Mutational analysis of a minibinder against a bacterial HEPN domain-containing protein

The binder covered a largely helical face of the target, a bacterial HEPN domain-containing protein, where exposed aromatic and aliphatic side chains lay among charged ones. All complexes were modeled, and every binding outcome is a prediction rather than a measurement.

Target sequence: MNKEFEECLEKRKITKFDRATRLVSKEIGLAQSDLESAKGSSKDGNHKWSIIQAYYSMFHSARALIYSKGYRERSHYCLIVAMRALFVSEGLLSPMLVEALQLGKTLRENADYYGEFSEAAAIQMLEDAEEFLKTAKRLTKQESRIPKTE

Starting binder, 65 residues: MSEEEREEYERDRKLMAEWLRMRMKFDGFSEEQIEAILDAFEKADLSPDEMIDKYYAIREEYMEQ

Structure prediction before any mutation:
């Protein structure tokens, strides 16, 4: 059942995007770069920044996935809807990774809750971001390496 | 705002600016473009959250052509 996906298409919050497939490797590269930044922040004990950067790594992993299908999202909600409709429903992406992406967005938007940036949360978000990126690379047939400039 | 809160805020502003510099290099912005964007953010006294929101708006426009 893809009612929510159809609504995103009707509202133009998900659109066909002819250039999307050419941008997949750039999005994967940015996701990898953000994951490396998150790991650096974690080593420095900066759990807030580790969580923020891991969220953006997952965001760009998800973007790579929707781009690989020739679509572009225009909202975070519709990005989540696309992950469920195109990947989770097909058994290609763990629903727990989609929940991690949503949690990361919530934490990023709720600045008044900075005390919720625990070491345990940062470690979990890093693990989820790494698994999300690994899945995105596999489904888009991208190699695991340092992102290129350009 | 306490002194500690102000110092944390200023550290976060600096960390955000440096992280966005690295991302803009990866995105393909020229050094001239990066400096102009970051200077505009500083002159507008943007918070860390405002900086990243504006960066994504700029990036989306850059990618749409």
């Amino acid at each position: 059942m893809n009612k929510e996906f159809e609504e995103c298409l009707e509202k133009r919050k998900i659109t066909k995007f002819d250039r999307a497939t050419r941008l997949v490797s750039k999005e994967i590269g940015l996701a990898q770069s953000d994951l490396e930044s998150a790991k650096g922040s974690s080593k420095d004990g900066n759990h807030k920044w580790s969580i923020i950067q891991a969220y953006y790594s997952m965001f760009h992993s998800a973007r790579a996935l929707i781009y690989s299908k020739g679509y572009r999202e225009r909202s975070h909600y519709c990005l989540i809807v696309a992950m469920r409709a195109l990947f989770v429903s097909e058994g290609l992406l763990s629903p727990m990774l989609v929940e991690a992406l949503q949690l990361g967005k919530t934490l990023r938007e709720n600045a008044d809750y900075y005390g919720e940036f625990s070491e345990a949360a940062a470690i979990q978000m890093l693990e989820d971001a790494e698994e999300f990126l690994k899945t995105a690379k596999r489904l888009t047939k991208q190699e695991s390496r340092i992102p290129k400039t350009e | 705002m306490s002194e500690e809160e102000r110092e944390e805020y200023e550290r976060d502003r600096k960390l955000m600016a440096e992280w966005l510099r690295m991302r803009m290099k990866f995105d393909g912005f020229s050094e001239e473009q990066i400096e102009a964007i970051l200077d505009a953010f500083e002159k507008a006294d943007l918070s860390p959250d405002e900086m990243i929101d504006k960066y994504y708006a700029i990036r989306e426009e850059y990618m749409e052509q």

The binder's first helix lay across target Trp49 and Leu30, while its third met target Tyr56, His60 and several arginines. Mutations always refer to the binder, and each design was made from, and compared with, the best design so far.

1. The first design combined F26Y/D49S. Phe26 had packed against target Lys26, Gly29 and Leu30, while Asp49 only grazed target Arg108. The pair was expected to reduce affinity. Tyr26 kept the packing and hydrogen-bonded to the target Lys26 backbone, and Ser49 bonded to target Arg108 and Asp112. Such polar contacts may not repay the cost of displacing water, although neither mutation could be blamed individually.

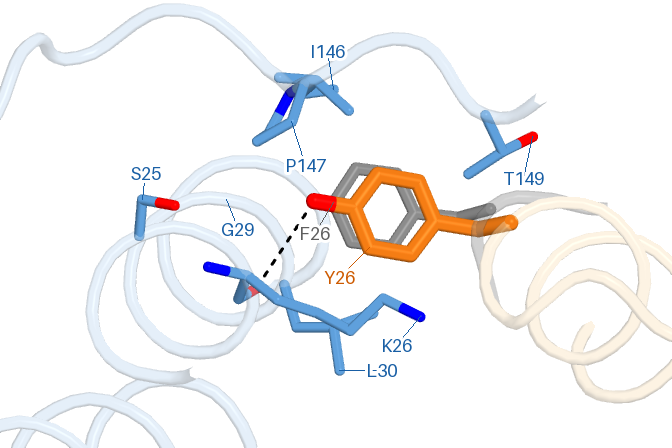
F26Y near target Lys26, Gly29 and Leu30, with the old side chain gray, the new one orange and target residues blue. These views use one predicted model apiece and draw its polar contacts as dashes; the text counts only contacts that most of the models share.

2. E60P replaced a third-helix glutamate that formed salt bridges with target Arg63 and Arg72. A large loss of affinity was predicted, and the binder could not be placed reliably. Proline removes the charge and lacks the amide hydrogen that a helix needs, so both pairing and fold may have suffered.

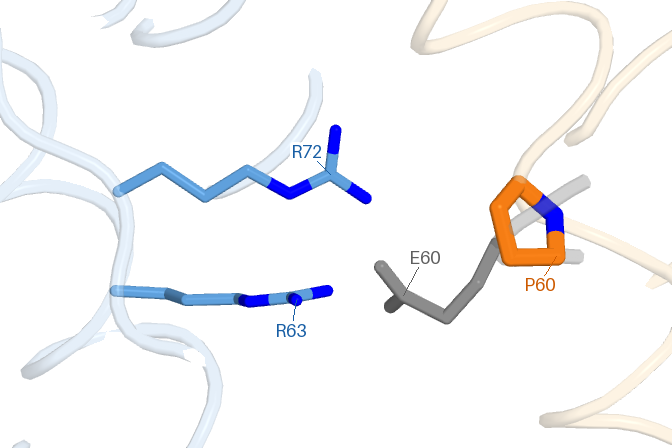
E60P laid onto the earlier design's pose, beside target Arg63 and Arg72.

3. F26E/D27L altered both the ring lying on target Lys26, Gly29 and Leu30 and the aspartate that made a backbone hydrogen bond with that lysine. Expected affinity fell sharply. No dependable pose emerged; a charge on a nonpolar patch was a plausible cause, but the leucine could also have contributed.

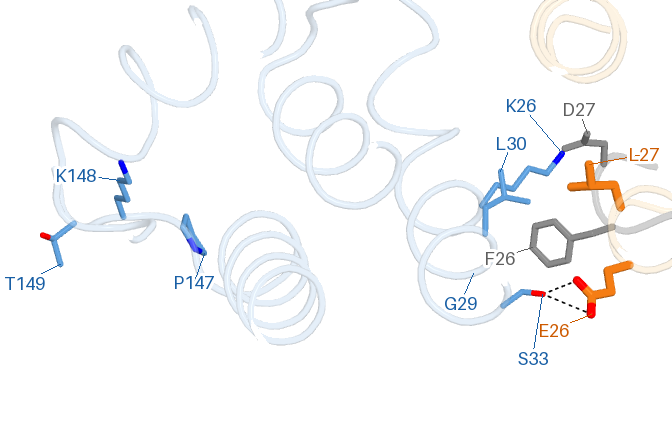
F26E/D27L among target Lys26, Gly29, Leu30 and Ser33.

4. In D27Y/I52Y, tyrosines replaced Asp27, the partner of target Lys26, and Ile52, which rested on target Tyr56. This design was expected to reduce affinity greatly. Its placement was uncertain, so crowding by either ring remained a conjecture.

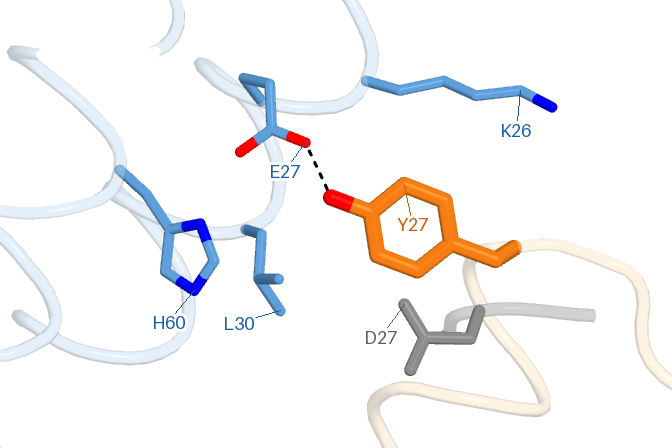
D27Y with target Lys26, Glu27, Leu30 and His60.

5. Met16, which packed on target Trp49, was changed by M16Y. Much weaker binding was predicted, with no trustworthy arrangement of the complex. A rigid ring may not fit where flexible methionine could mold itself to the indole.

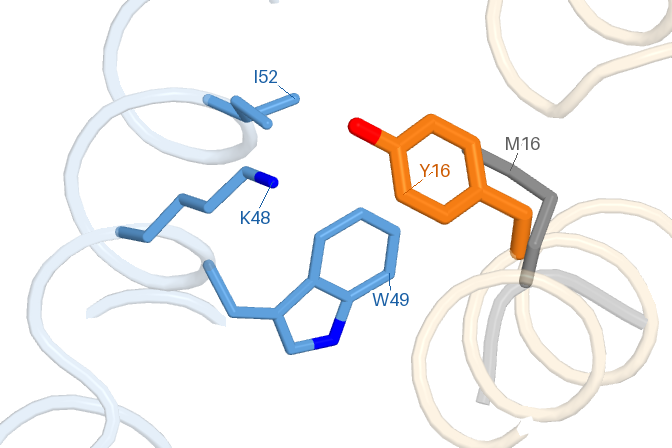
M16Y near target Lys48, Trp49 and Ile52.

6. M63I changed a methionine late in the third helix that lay against target Leu23. The mutation was expected to enhance affinity and was carried forward in the new best design so far. Ile63 touched the same leucine, so the contacts did not explain the gain; a less flexible side chain may lose less freedom on binding.

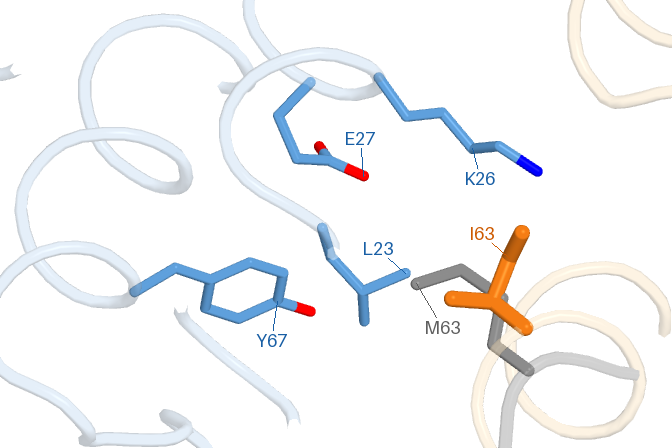
M63I beside target Leu23, Lys26, Glu27 and Tyr67.

7. L15V shortened another side chain resting on target Trp49. Predicted affinity was essentially unchanged, and the mutation was not kept. Valine still reached the indole, suggesting that leucine's extra length added little.

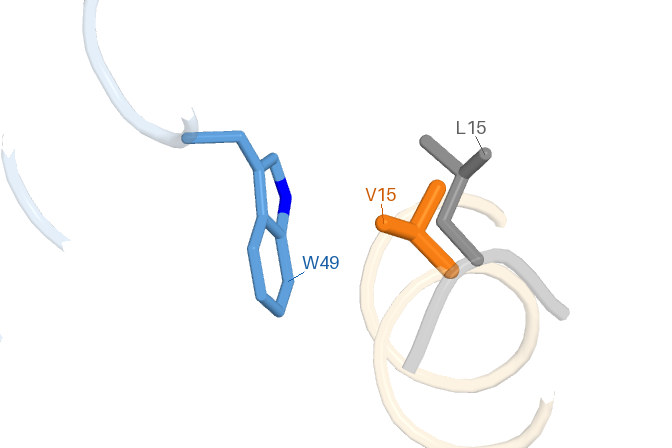
L15V against target Trp49.

8. D12E lengthened an aspartate that formed a salt bridge with target Lys48 and both packed on and hydrogen-bonded to target Trp49. Affinity was expected to decline. Glu12 retained the tryptophan contacts but lost the salt bridge, and binder Ile63 left target Leu23. The extra methylene probably carried the carboxylate out of position for serving both partners.

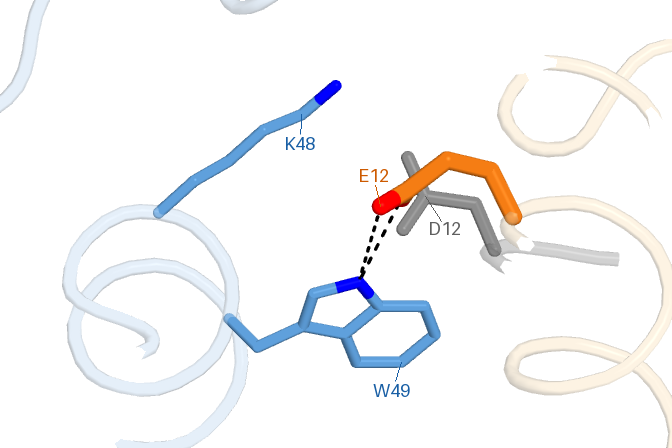
D12E with target Lys48 and Trp49.

9. L15F put an aromatic ring in place of the leucine on target Trp49. It was expected to leave affinity about the same and was not adopted. Phe15 also reached target Gln53, and binder Asp27 gained a salt bridge to target Lys26, but the loss of Ile63 packing on target Leu23 may have offset these additions.

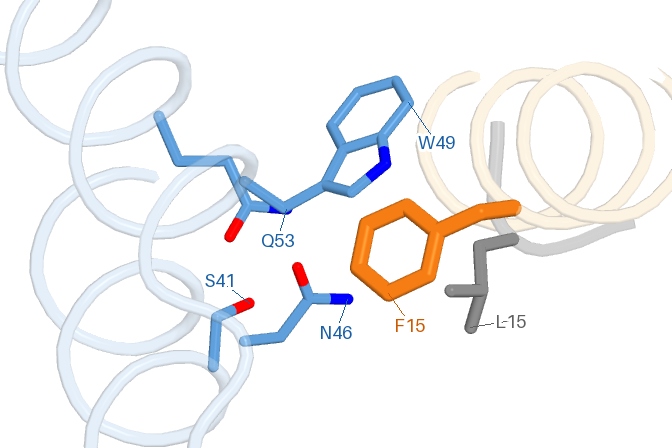
L15F near target Asn46, Trp49 and Gln53.

10. Binder Tyr56, changed by Y56R, had packed on target Tyr56, Phe59 and His60 and hydrogen-bonded to the histidine. The prediction was for reduced affinity. Arg56 only brushed target Tyr56 and Phe59, and new packing of binder Arg59 on target Leu30 did not compensate. This aromatic cluster appeared to suit a flat ring better than a flexible cation.

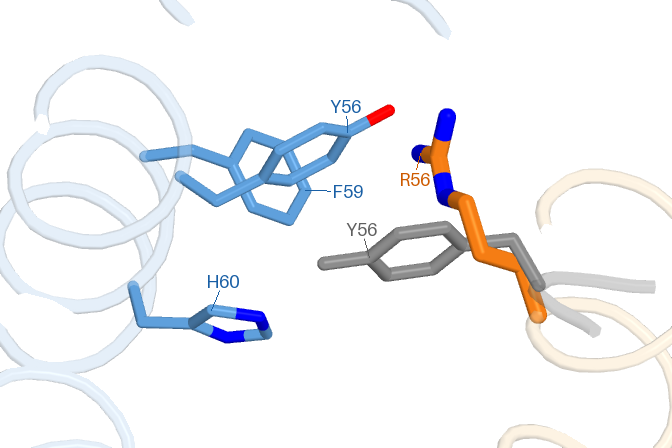
Y56R facing target Tyr56, Phe59 and His60.

11. D27Y was next made alone, replacing the aspartate with the backbone hydrogen bond to target Lys26. It was expected to reduce affinity severely, indicating that it could have accounted for the loss in design 4. Yet Tyr27 kept that bond and packed on target Lys26 and Leu30, while binder Glu60 and Ile63 gained contacts. The contacts thus offered no explanation, though removing an acid near a lysine may have mattered.

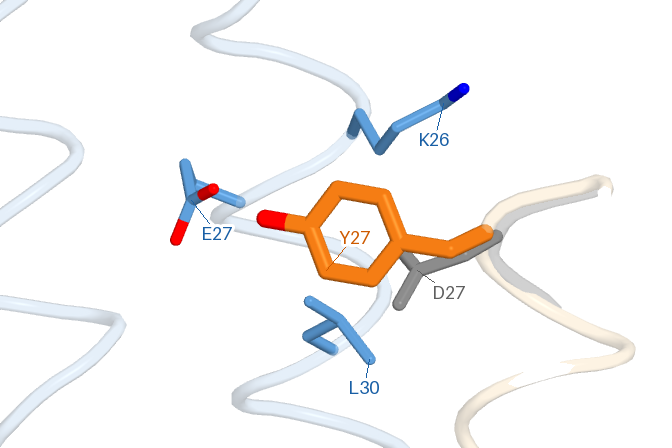
D27Y beside target Lys26, Glu27 and Leu30.

12. R23M replaced an arginine that packed on target Leu30, formed a salt bridge with target Asp34 and hydrogen-bonded to target His60. Predicted affinity dropped steeply, and the pose became unreliable. Methionine offers a similar nonpolar stem but no charge, which probably left the target aspartate without its partner.

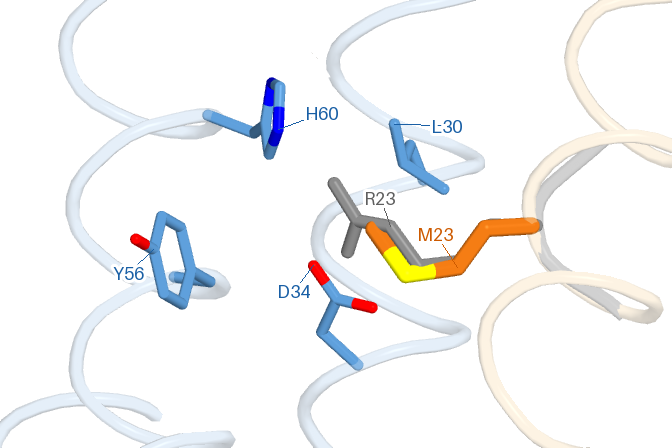
R23M laid onto the earlier design's pose, with target Leu30, Asp34, Tyr56 and His60.

13. R23F/F26A changed the same arginine together with the phenylalanine covering target Gly29 and Leu30. Together they were expected to weaken binding. Phe23 lay against target Asp34 with no salt bridge, Ala26 scarcely reached target Leu30, and Ile63 shifted from target Leu23 to Arg72. Lost charge and lost packing were both plausible causes.

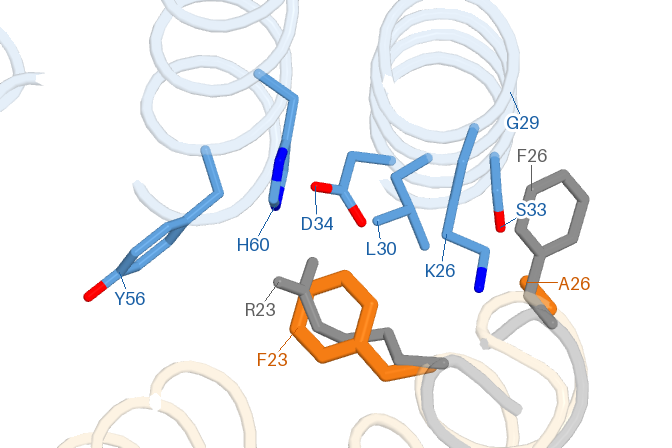
R23F/F26A near target Gly29, Leu30, Asp34 and His60.

14. L15W exchanged the leucine on target Trp49 for a tryptophan. A marked reduction in affinity was expected. Trp15 nevertheless packed on target Trp49 and Asn46, so its contacts did not account for the loss. Since valine and phenylalanine were tolerated, the double ring may have exceeded the available space.

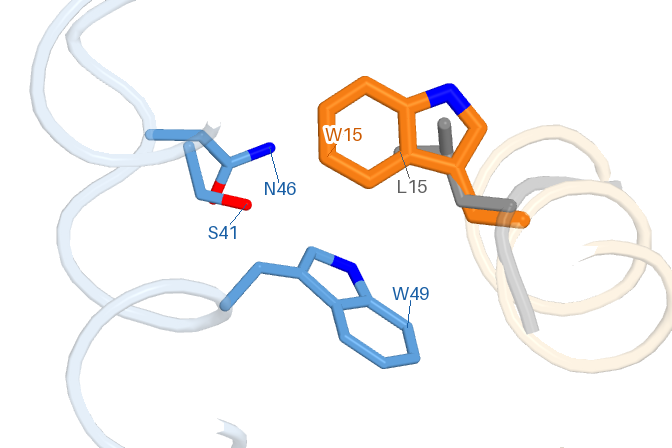
L15W with target Ser41, Asn46 and Trp49.

15. I52V removed one methyl group from the residue packed on target Tyr56. The smaller side chain was expected to reduce affinity. Val52 still touched that tyrosine, but binder Trp19 lost its packing on target Trp49, suggesting that isoleucine helped to seat the neighboring helix.

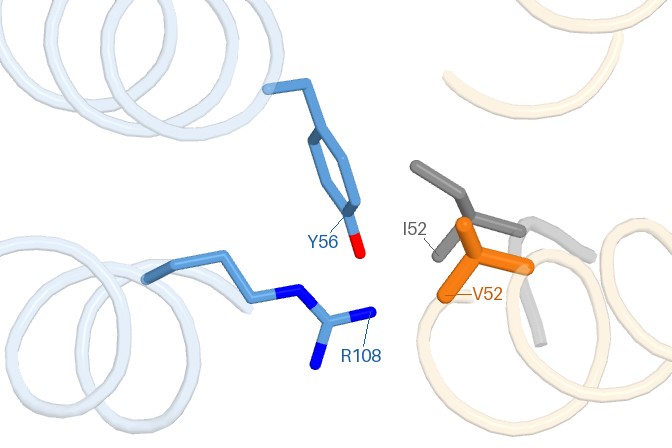
I52V near target Tyr56 and Arg108.

16. D53R reversed the charge of an aspartate paired with target Arg108. No appreciable change in affinity was predicted, and the best design so far stood. Arg53 made no lasting target contact, and Ile63 slipped off target Leu23. The original salt bridge was probably exposed to solvent and worth little.

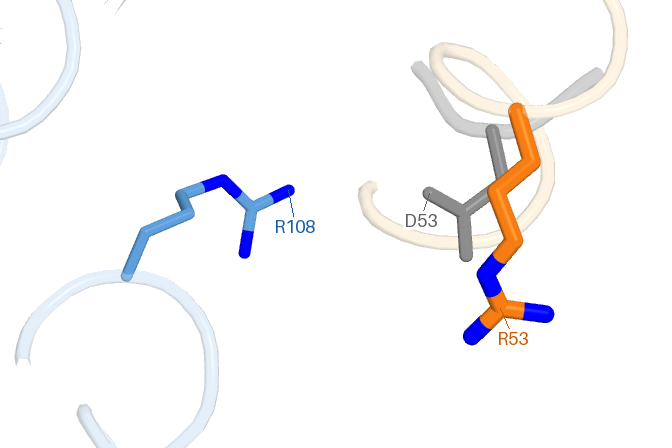
D53R beside target Arg108.

17. R59L replaced an arginine that formed a salt bridge with target Glu27 while lying close to the like-charged target Arg63. Binding was expected to be far weaker, and the model gave no credible pose. Pairing with the glutamate apparently outweighed any repulsion, and leucine was probably ill suited to such charged surroundings.

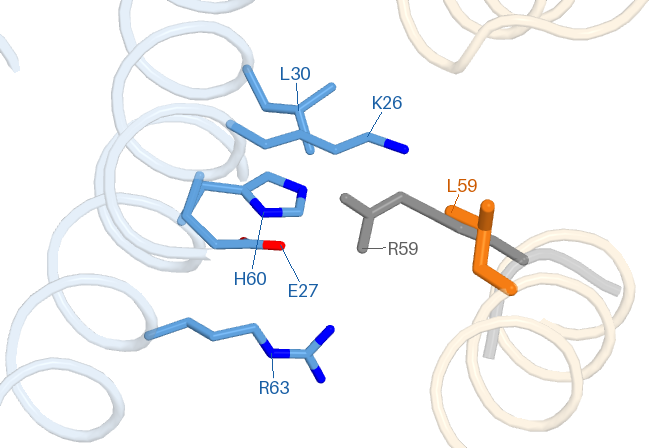
R59L among target Glu27, Leu30, His60 and Arg63.

18. R23K/E60D shortened two charged residues: Arg23, which contacted target Leu30, Asp34 and His60, and Glu60, which bridged target Arg63 and Arg72. The pair was expected to enhance affinity, and both mutations entered the best design so far. Lys23 kept the packing and salt bridge without the histidine hydrogen bond, and Asp60 held both arginines. Shorter side chains may have allowed a closer fit, but their separate contributions were unknown.

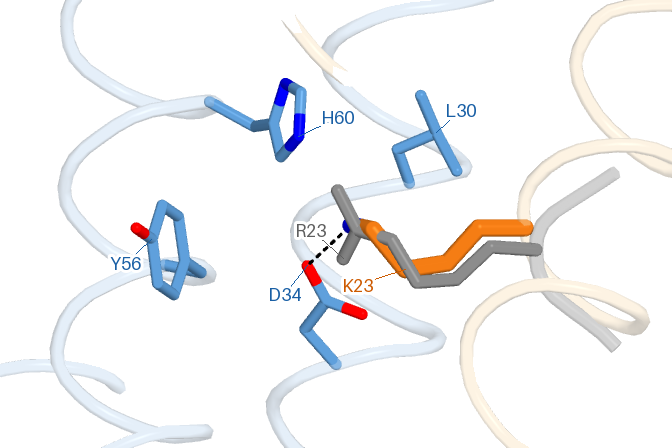
R23K with target Leu30, Asp34, Tyr56 and His60.

19. L15V was made again on this new background, shortening the leucine on target Trp49. Expected affinity hardly moved, and leucine was retained. Val15 maintained the contact, again suggesting that a modest nonpolar group sufficed.

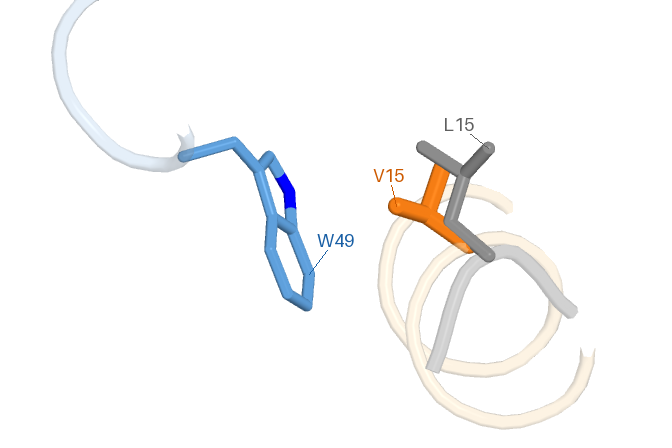
L15V next to target Trp49.

The best design overall was design 18, carrying R23K/E60D/M63I. Its interface was modeled with confidence, and it was expected to bind far more strongly than the starting binder.

Final sequence: MSEEEREEYERDRKLMAEWLRMKMKFDGFSEEQIEAILDAFEKADLSPDEMIDKYYAIRDEYIEQ

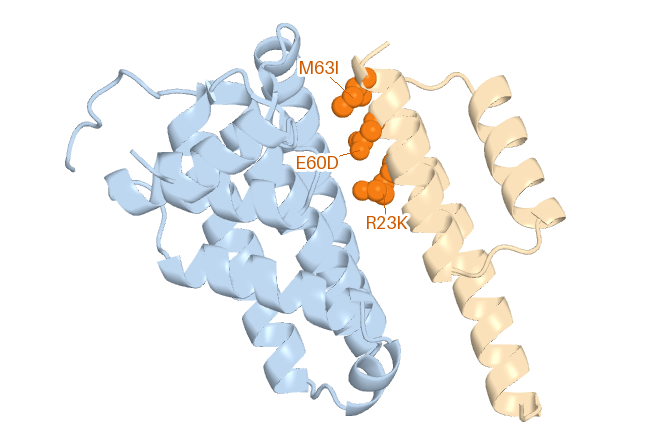
The final complex, with the target pale blue, the binder pale orange and side chains that differ from the start as orange spheres.

The predictions favored a binder that covered this target's exposed rings with closely sized side chains. Around target Trp49, they preferred aspartate at binder position 12, where it also reached target Lys48, methionine at 16, and valine, leucine or phenylalanine at 15. Binder Trp19, never mutated, spanned target Trp49, Ile52, Gln53 and Tyr56. The aromatic cluster around target Tyr56 suited binder Ile52 and Tyr56, and target Leu23 suited isoleucine at 63. Binder Phe26 remained over target Gly29 and Leu30, although it was only varied alongside other mutations.

Among charged positions, the predictions favored a cation at binder 23 for target Asp34, arginine at 59 for target Glu27, aspartate at 27 near target Lys26, and an acid at 60 for target Arg63 and Arg72, with Lys23 and Asp60 the best pairing tried. The salt bridge from position 53 appeared dispensable. They disfavored uncharged residues at 23 and 59, proline at 60, tryptophan at 15, tyrosine at 16 or 27 and arginine at 56, and added contacts alone did not ensure higher predicted affinity.